Sequence edits in a minibinder against PqqD

The target is the pyrroloquinoline quinone biosynthesis peptide chaperone PqqD from Paracoccaceae.

Target sequence: MAERITLTEAHIVKMKRSVRLRFDKARGIQTMLAPERVVVLNETSVMILEALDGRSIGAILDDFAAKFTAPREAIAADVMTMLQDFTDKGYLEVA

Starting binder sequence: SEDEIDELWEALYDFLEDAGPEGPIFEVPLSDGRVQRIDFVELSDEQQRRFFRVLRKHARAVLRALKKGDEEALRALRRKIAEEVVRELEAAQ

Predicted structure:
């Protein structure tokens, strides 16, 4: 049984090779191709996924906090929830 | 191995992008004169599973054709896969 990893801000996560972002130009929406399904992404999820560039989650959160007016704690709650969910579903992995 | 499985999925995604450049729409003329259009956002979870099951069945042939740059084989695979998908999706209704 695969062991669940609880993410921390020190972690670095990346999209697995079996996952690919693909823009649906006909509908103007972003999608994620995964094994045996297509996931429709909201704008927040796209922004988070596009930020996965080898930095730690904490560094990404610092960058978002500098760019957006929301408190860092609120940003972190949303980002960590999404990253944890996608990691649990097998779309992301700890690098 | 996990690397081989990942390589097959990457090949299938490359194959899909070649078939239809405008997102997840898949437009292929069928032998009966219809044009099959597949819109992933309109498919049920079961229909998506059937679609990708057909793709996975042909994954090694797709990977081989992509590595060789065999455009004739890719066109033939695209048509064959589209006809199989139509049958699978119609059976799922």
């Amino acid at each position: 049984m695969a062991e669940r990893i609880t993410l921390t801000e020190a972690h670095i996560v990346k999209m697995k090779r079996s996952v690919r972002l693909r823009f649906d130009k006909a509908r103007g929406i972003q999608t994620m191709l995964a094994p045996e399904r297509v996931v429709v992404l909201n704008e927040t999820s796209v922004m988070i996924l596009e930020a996965l560039d080898g930095r730690s989650i904490g560094a990404i959160l610092d960058d978002f906090a500098a760019k957006f007016t929301a408190p860092r704690e609120a940003i972190a709650a949303d980002v960590m929830t999404m990253l944890q969910d996608f990691t649990d579903k097998g779309y992301l992995e700890v690098a | 191995s996990e690397d081989e499985i990942d390589e097959l999925w990457e090949a299938l995604y490359d194959f899909l992008e070649d078939a239809g450049p405008e997102g997840p729409i898949f437009e292929v003329p069928l032998s009966d004169g219809r044009v099959q259009r597949i819109d992933f956002v309109e498919l049920s979870d079961e229909q998506q599973r059937r679609f990708f099951r057909v793709l996975r069945k042909h994954a090694r042939a797709v990977l081989r054709a992509l590595k060789k740059g065999d455009e004739e084989a890719l066109r033939a695979l695209r048509r064959k896969i589209a006809e199989e998908v139509v049958r699978e999706l119609e059976a799922a209704q």

All structures and all effects of edits described here were inferred by computation rather than measured.

The first step was E10D, and this binder was predicted to bind less avidly than the starting design. Glu10, in the binder's first helix, had rested against target Arg17, formed a salt bridge with it, and made a backbone hydrogen bond with target Arg20. The variant could not be placed reliably on the target. Aspartate keeps the charge but is one carbon shorter, so reach probably mattered. The starting design remained the current lead.

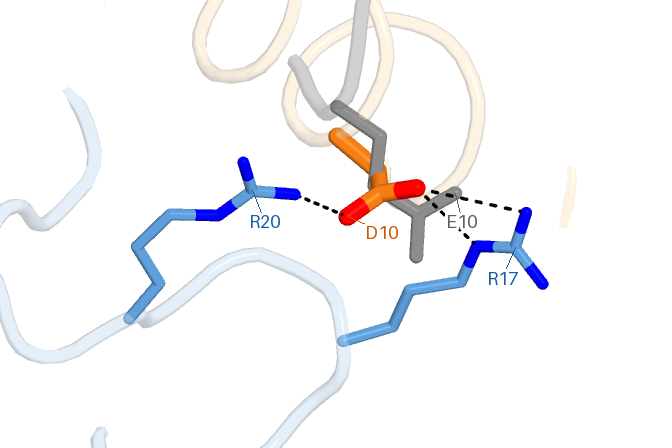
E10D beside target Arg17 and Arg20, with the old side chain in gray, the new one in orange and target residues in blue. Here and below, any dashes link polar atoms that lie close in one sampled model; the text counts only contacts that most of the models share.

When D39A and E42Y were introduced together, predicted binding declined. Binder Asp39, on the second strand, and Glu42, in the following loop, had both formed salt bridges with target Arg27, although Asp39 also lay near the like-charged target Asp24. No dependable bound arrangement emerged. Losing both acids plausibly outweighed any relief from repulsion, but the two edits could not be judged separately.

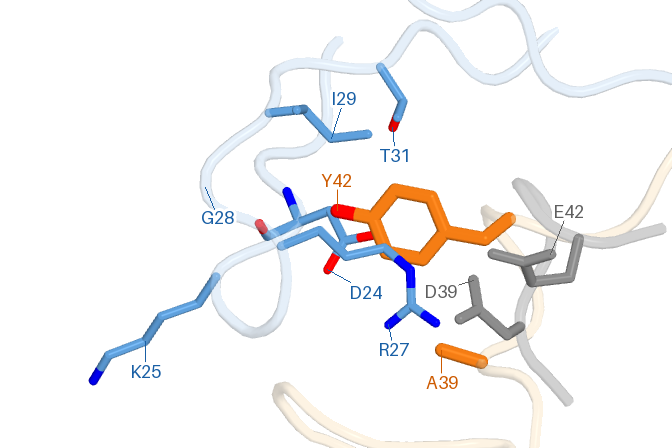
D39A and E42Y laid onto the earlier pose, near target Asp24, Arg27, Ile29 and Thr31.

The affinity computed for F52R trailed that of the current lead. Phe52, in the binder's second helix, had lain against target Glu36, Arg37 and Val38, and the variant's position on the target was uncertain. Arginine might seem a good partner for Glu36, but it gave up a broad hydrophobic ring and put positive charge near Arg37.

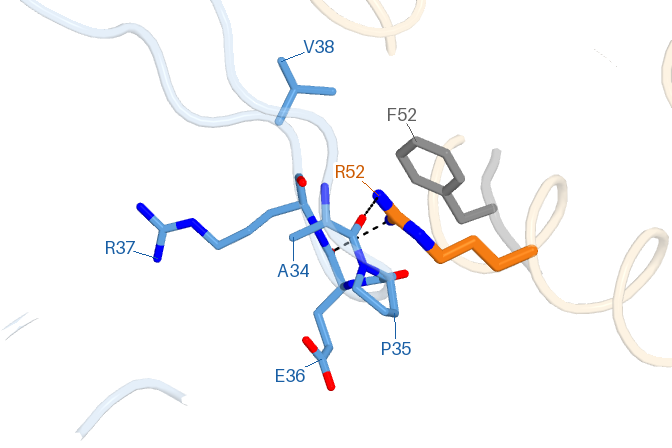
F52R next to target Glu36, Arg37 and Val38.

With I5R in the binder, predicted affinity rose. Ile5, in the first helix, had made no consistent contact, whereas the longer arginine just reached target Pro35. So light a touch hardly explained the gain, though a flexible, charged side chain may have suited this exposed edge. This variant became the current lead.

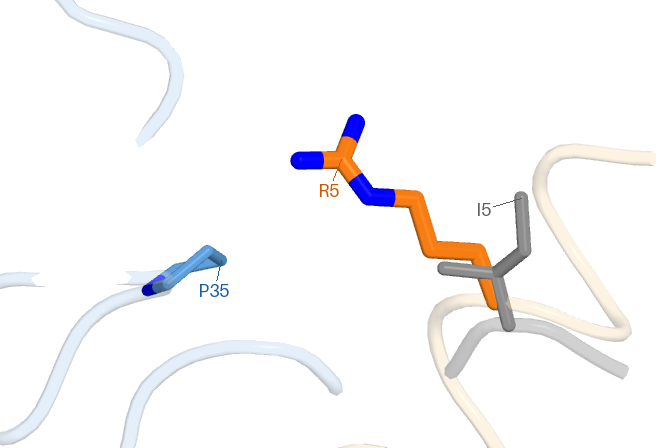
I5R beside target Pro35.

The modelled effect of F26L on binding was negative. Phe26, on the binder's first strand, had only grazed target Leu33, yet the leucine variant found no convincing placement. The ring may have mattered more for the binder's own shape than for direct contact.

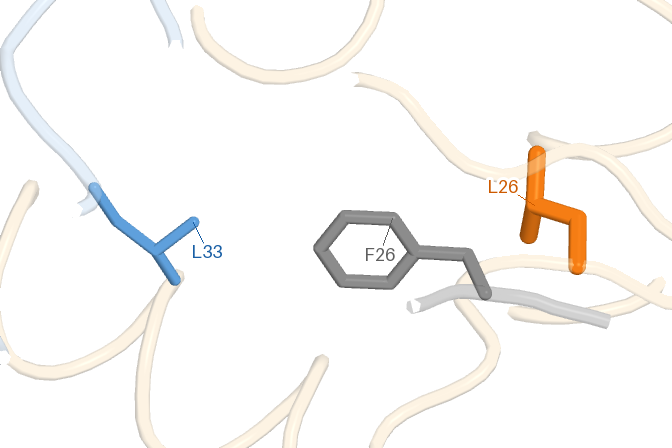
F26L laid onto the earlier pose, near target Leu33.

Under E2R and V41L, predicted affinity moved sharply upward. At the start of the first helix, binder Glu2 gave up a salt bridge with target Lys16, and the arginine merely brushed target Ala2. In the loop, binder Val41 had skimmed target Arg27, Ile29 and Thr31, while leucine settled against target Arg27 and Val40. Binder Arg5 also pressed closer to target Pro35. Leucine's extra reach offered a plausible explanation, but neither edit was tested alone. Both were carried forward in the current lead.

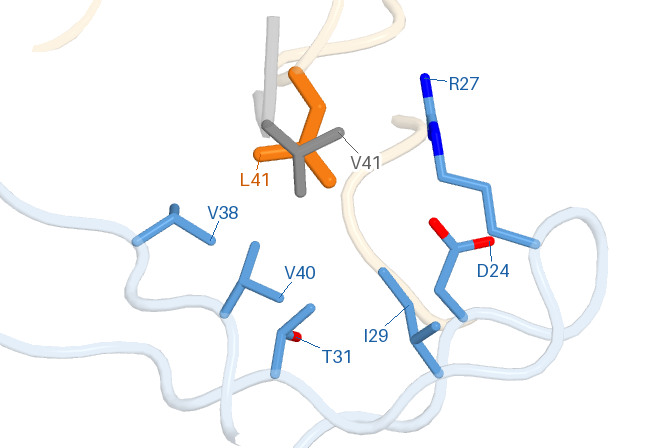
V41L among target Arg27, Ile29, Thr31, Val38 and Val40.

The binder with F52W and R87A was expected to bind far less avidly than the current lead. Binder Phe52 had contacted target Glu36 and Arg37; tryptophan hydrogen-bonded to the Glu36 backbone but no longer leaned on Arg37. Position 87, in the binder's third helix, had no lasting target contact in either form. Meanwhile, target Ser18 exchanged binder Asp6 for Trp9 and Tyr13 as partners. These changes did not reveal which edit was responsible.

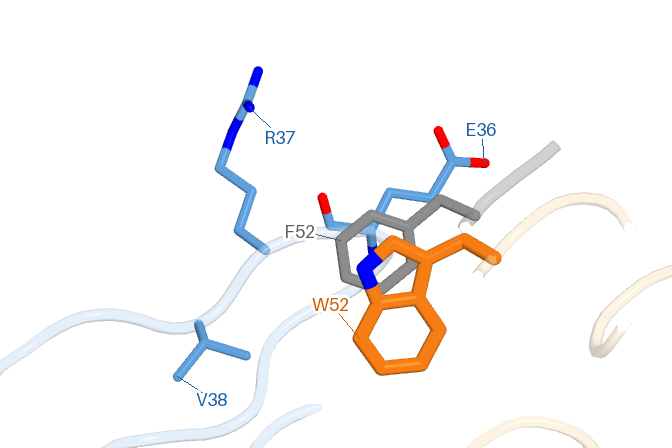
F52W alongside target Glu36, Arg37 and Val38.

When E10A and F52W were introduced, predicted binding declined steeply. Binder Trp52 again gained the backbone hydrogen bond to target Glu36 and lost touch with target Arg37. Binder Ala10 kept the backbone hydrogen bond with target Arg20, which needs no particular side chain, but lost both the packing and the salt bridge with target Arg17. That loss was a likely cost, though not an isolated one.

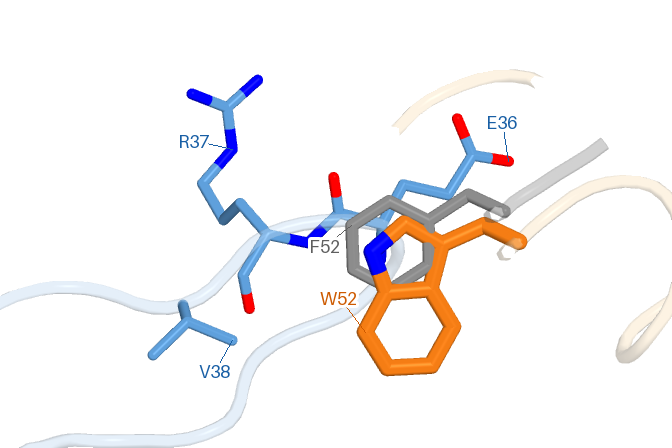
F52W near target Glu36, Arg37 and Val38.

The affinity predicted for Y13F with L41Y fell far short of the current lead's. Tyr13, in the binder's first helix, had nestled against target Arg20, Leu33 and Ala34 and hydrogen-bonded to the Ala34 backbone. Phenylalanine lacks the hydroxyl for that bond, and tyrosine may have been too bulky where binder Leu41 had met target Arg27 and Val40. With no trustworthy pose, either explanation remained possible.

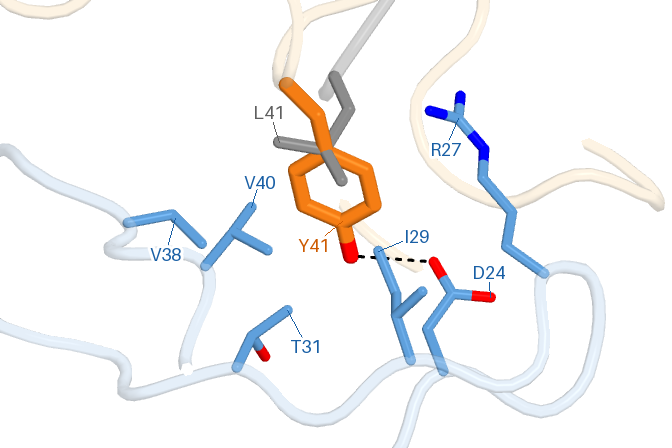
L41Y among target Asp24, Arg27, Val38 and Val40.

Putting I25A and R56Q into the binder made computed affinity fall a long way. Ile25, on the binder's first strand, had only a faint contact with target Ala26, which alanine lost. Arg56, in its second helix, had formed a salt bridge with target Glu36, which neutral glutamine scarcely reached. The missing charge pair probably hurt, although trimming the isoleucine may also have loosened the binder's strand.

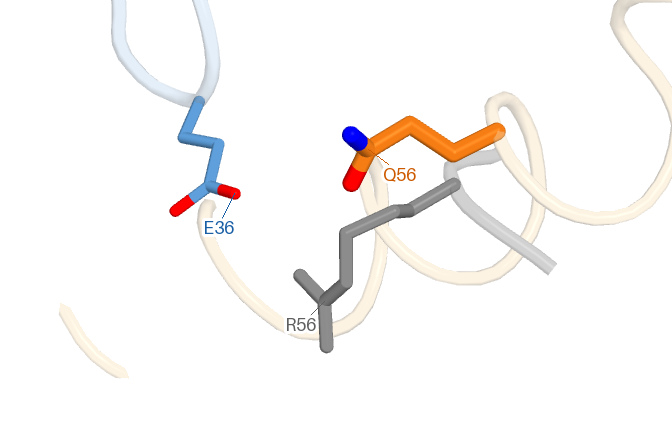
R56Q beside target Glu36.

The predicted effect of E7R with E17L was strongly negative. Both edits lay in the binder's first helix. Glu7 had rested on target Arg17, but the arginine made no stable contact. Binder Glu17 had formed a salt bridge with target Arg20, whereas leucine lay against target Arg22. The whole binder shifted, bringing its Arg2 near the like-charged target Arg17 and costing Asp6 its hydrogen bond to target Ser18. Even with a new salt bridge from binder Glu10 to target Arg20, the less acidic helix seemed a poor match for this basic surface.

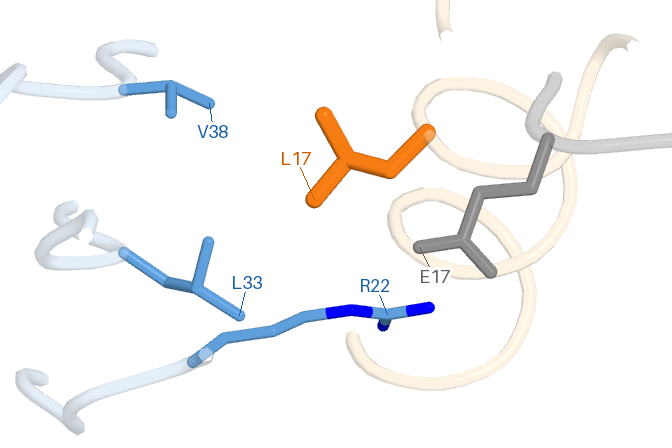
E17L near target Arg22, Leu33 and Val38, with the old binder laid onto the new pose.

Under F26W, modelled affinity moved steeply downward. Neither ring at this binder strand position touched the target consistently. Elsewhere, binder Arg5 left target Pro35, and target Ser18 again traded binder Asp6 for Trp9 and Tyr13. The effect was presumably indirect: with both leucine and tryptophan faring worse, phenylalanine may have best fitted the binder's own packing.

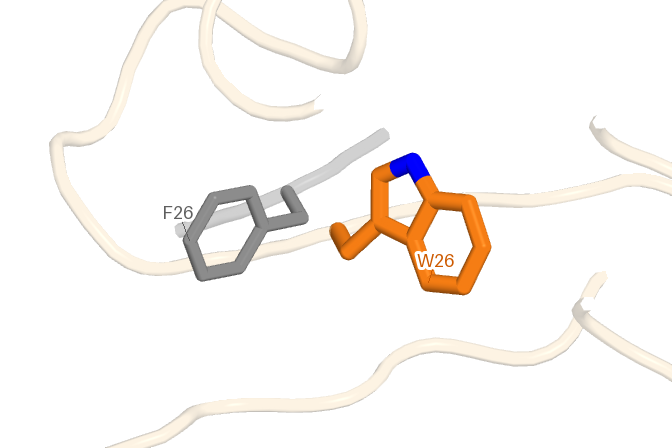
F26W, with no target residue close enough to be drawn.

The binder with E10M and E22L was predicted to bind much less avidly than the current lead. Binder Met10 spread over target Arg17, Ser18 and Arg20 but could form no salt bridge, and binder Asp6 and Glu7 slipped off Arg17. In a binder loop, Leu22 lost the light contacts that glutamate had made with target Arg22, Phe23 and Lys25. Hydrophobic contact apparently did not make up for the two missing charges.

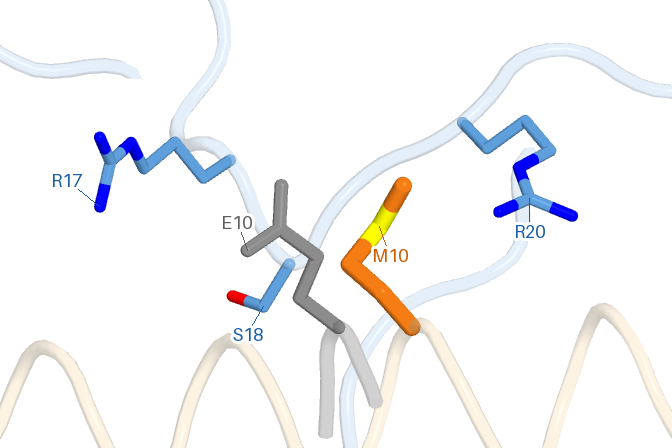
E10M beside target Arg17, Ser18 and Arg20.

When P24Y was introduced, predicted binding declined markedly. Pro24, in the loop before the binder's first strand, had sat against target Asp24, while tyrosine reached target Arg22 and Leu33 instead. Contacts along the binder's first helix rearranged too, with Asp6 leaving target Ser18 and Asp3 pairing with target Arg17. Proline restricts the backbone, and the new contacts may not have repaid the loss of that restraint.

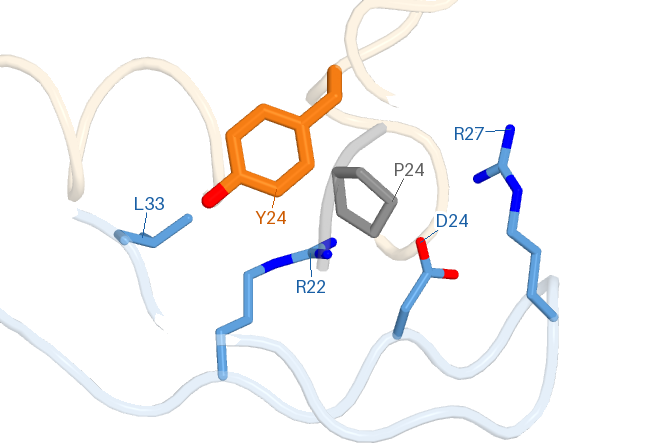
P24Y among target Arg22, Asp24, Arg27 and Leu33.

The affinity computed for K68A trailed that of the current lead. Position 68, in the binder's second helix, stayed clear of the target with either residue. Binder Arg5 lost its contact with target Pro35, but that distant change gave no clear explanation.

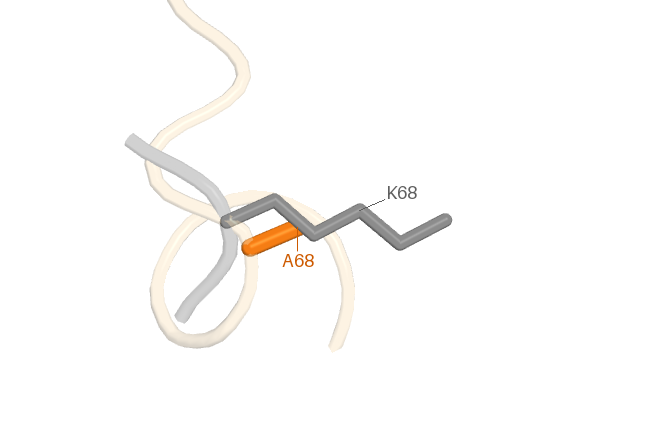
K68A, with no target residue near enough to be drawn.

With V28L and F52W in the binder, predicted affinity rose. Position 28, on the binder's first strand, made no regular target contact before or after. Binder Trp52 donated a hydrogen bond to the target Glu36 backbone, as its ring nitrogen allows, and this time covered target Arg37 and Val38 as well. The gain came despite the loss of binder Arg5's contact with target Pro35 and of a backbone hydrogen bond between binder Gly23 and target Phe23. Leu28 may have helped seat the larger ring, but tryptophan's mixed history left the credit with the pair. Both edits entered the current lead.

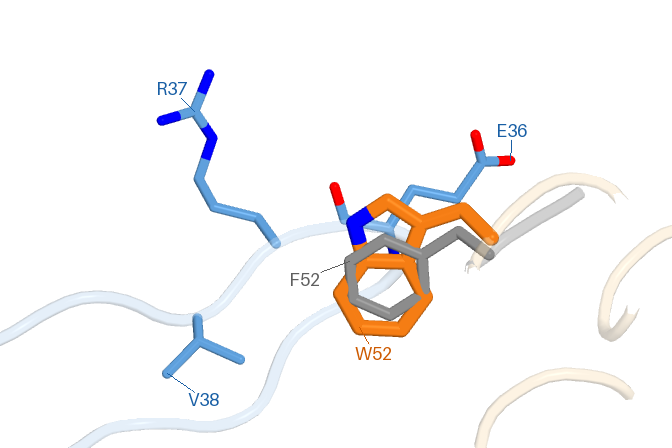
F52W shown with target Glu36, Arg37 and Val38.

The modelled effect of E10A with W52H was strongly negative. Binder Ala10 still touched target Arg17 and kept its backbone bond with target Arg20, but the salt bridge was gone, and binder Asp6 drew away from Arg17. Binder His52 retained contact with target Glu36 and Arg37 but lost the hydrogen bond and the reach to target Val38. Each edit removed interactions, so both may have contributed.

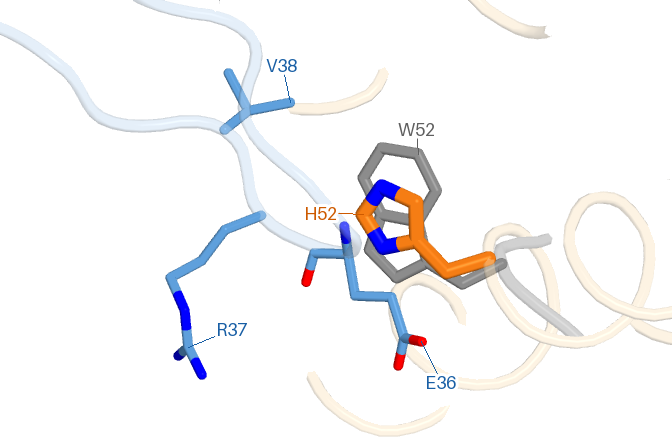
W52H next to target Glu36, Arg37 and Val38.

Under R56Y, predicted affinity moved downward. Binder Arg56 had lain along target Glu36 and formed a salt bridge with it, while tyrosine made no persistent contact. This single edit supported the inference from the glutamine variant that the position called for a long, positively charged side chain.

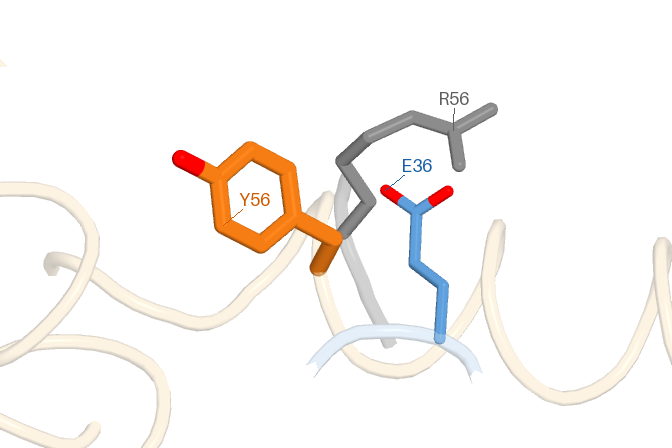
R56Y beside target Glu36.

The binder with G23S and P24T was expected to bind far less avidly than the current lead. Binder Ser23, like the glycine, only skimmed the target around Arg22 and Phe23. Binder Thr24 added a hydrogen bond to target Asp24 but lost proline's contact with target Thr31, and binder Pro21 gained a backbone hydrogen bond with target Arg22. The new bonds evidently did not compensate, perhaps because glycine and proline had set the shape of the loop.

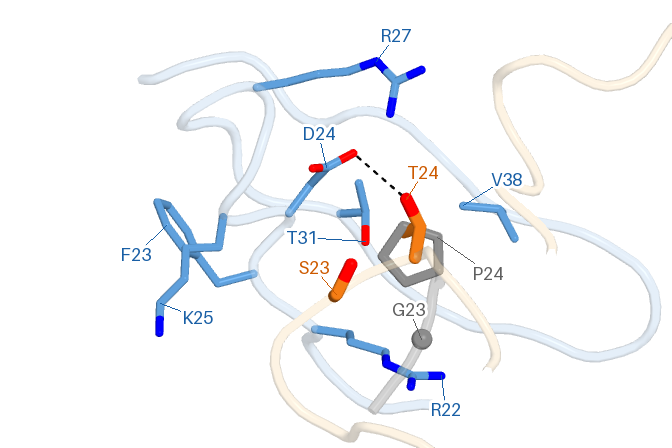
G23S and P24T near target Arg22, Phe23, Asp24 and Thr31.

The best design overall carried E2R, I5R, V28L, V41L and F52W. It was predicted to bind far better than the starting design, with a confidently modelled interface.

Final binder sequence: SRDERDELWEALYDFLEDAGPEGPIFELPLSDGRVQRIDFLELSDEQQRRFWRVLRKHARAVLRALKKGDEEALRALRRKIAEEVVRELEAAQ

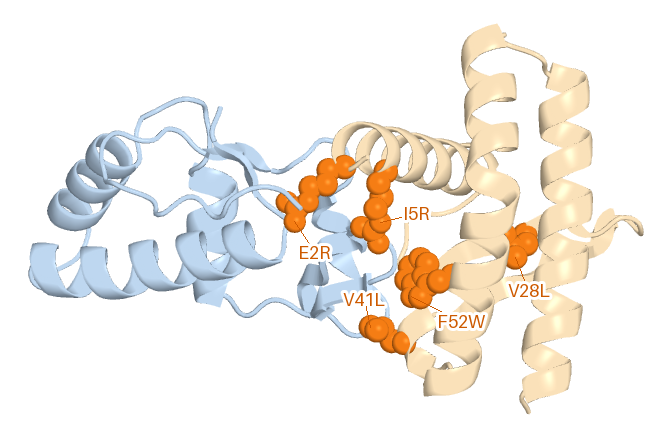
The final complex, with the target in pale blue, the binder in pale orange and side chains that differ from the start as orange spheres.

Against this target, the predictions favored an acidic first helix facing the basic stretch of Lys16, Arg17, Arg20 and Arg22. Binder Asp6, Glu10, Asp14 and Glu17 supplied salt bridges there, joined by Glu22 from the loop. Position 10 had the most support, since every variant without its glutamate fared worse, even the one with aspartate. Binder Trp9 and Tyr13 covered the neighboring surface from target Leu33 to Glu36, with the tyrosine also bonding to the target backbone.

Around target Arg27, the predictions favored keeping binder Asp39 and Glu42 and placing a medium-sized hydrophobic residue, leucine, at position 41, beside Phe40 on target Val38. Target Glu36 was best served by positive charge, from binder Arg56 and, in the final model, Arg5. Binder position 52 suited a large aromatic ring across target Glu36, Arg37 and Val38, although tryptophan came out ahead only in company with Leu28.

The changes to avoid, on these predictions, were shortening or neutralizing the binder's salt-bridging residues, replacing the Gly23 and Pro24 pair, and resizing Phe26. A new hydrogen bond or hydrophobic contact did not by itself signal a better design, and lying away from the target did not make a binder position safe to edit.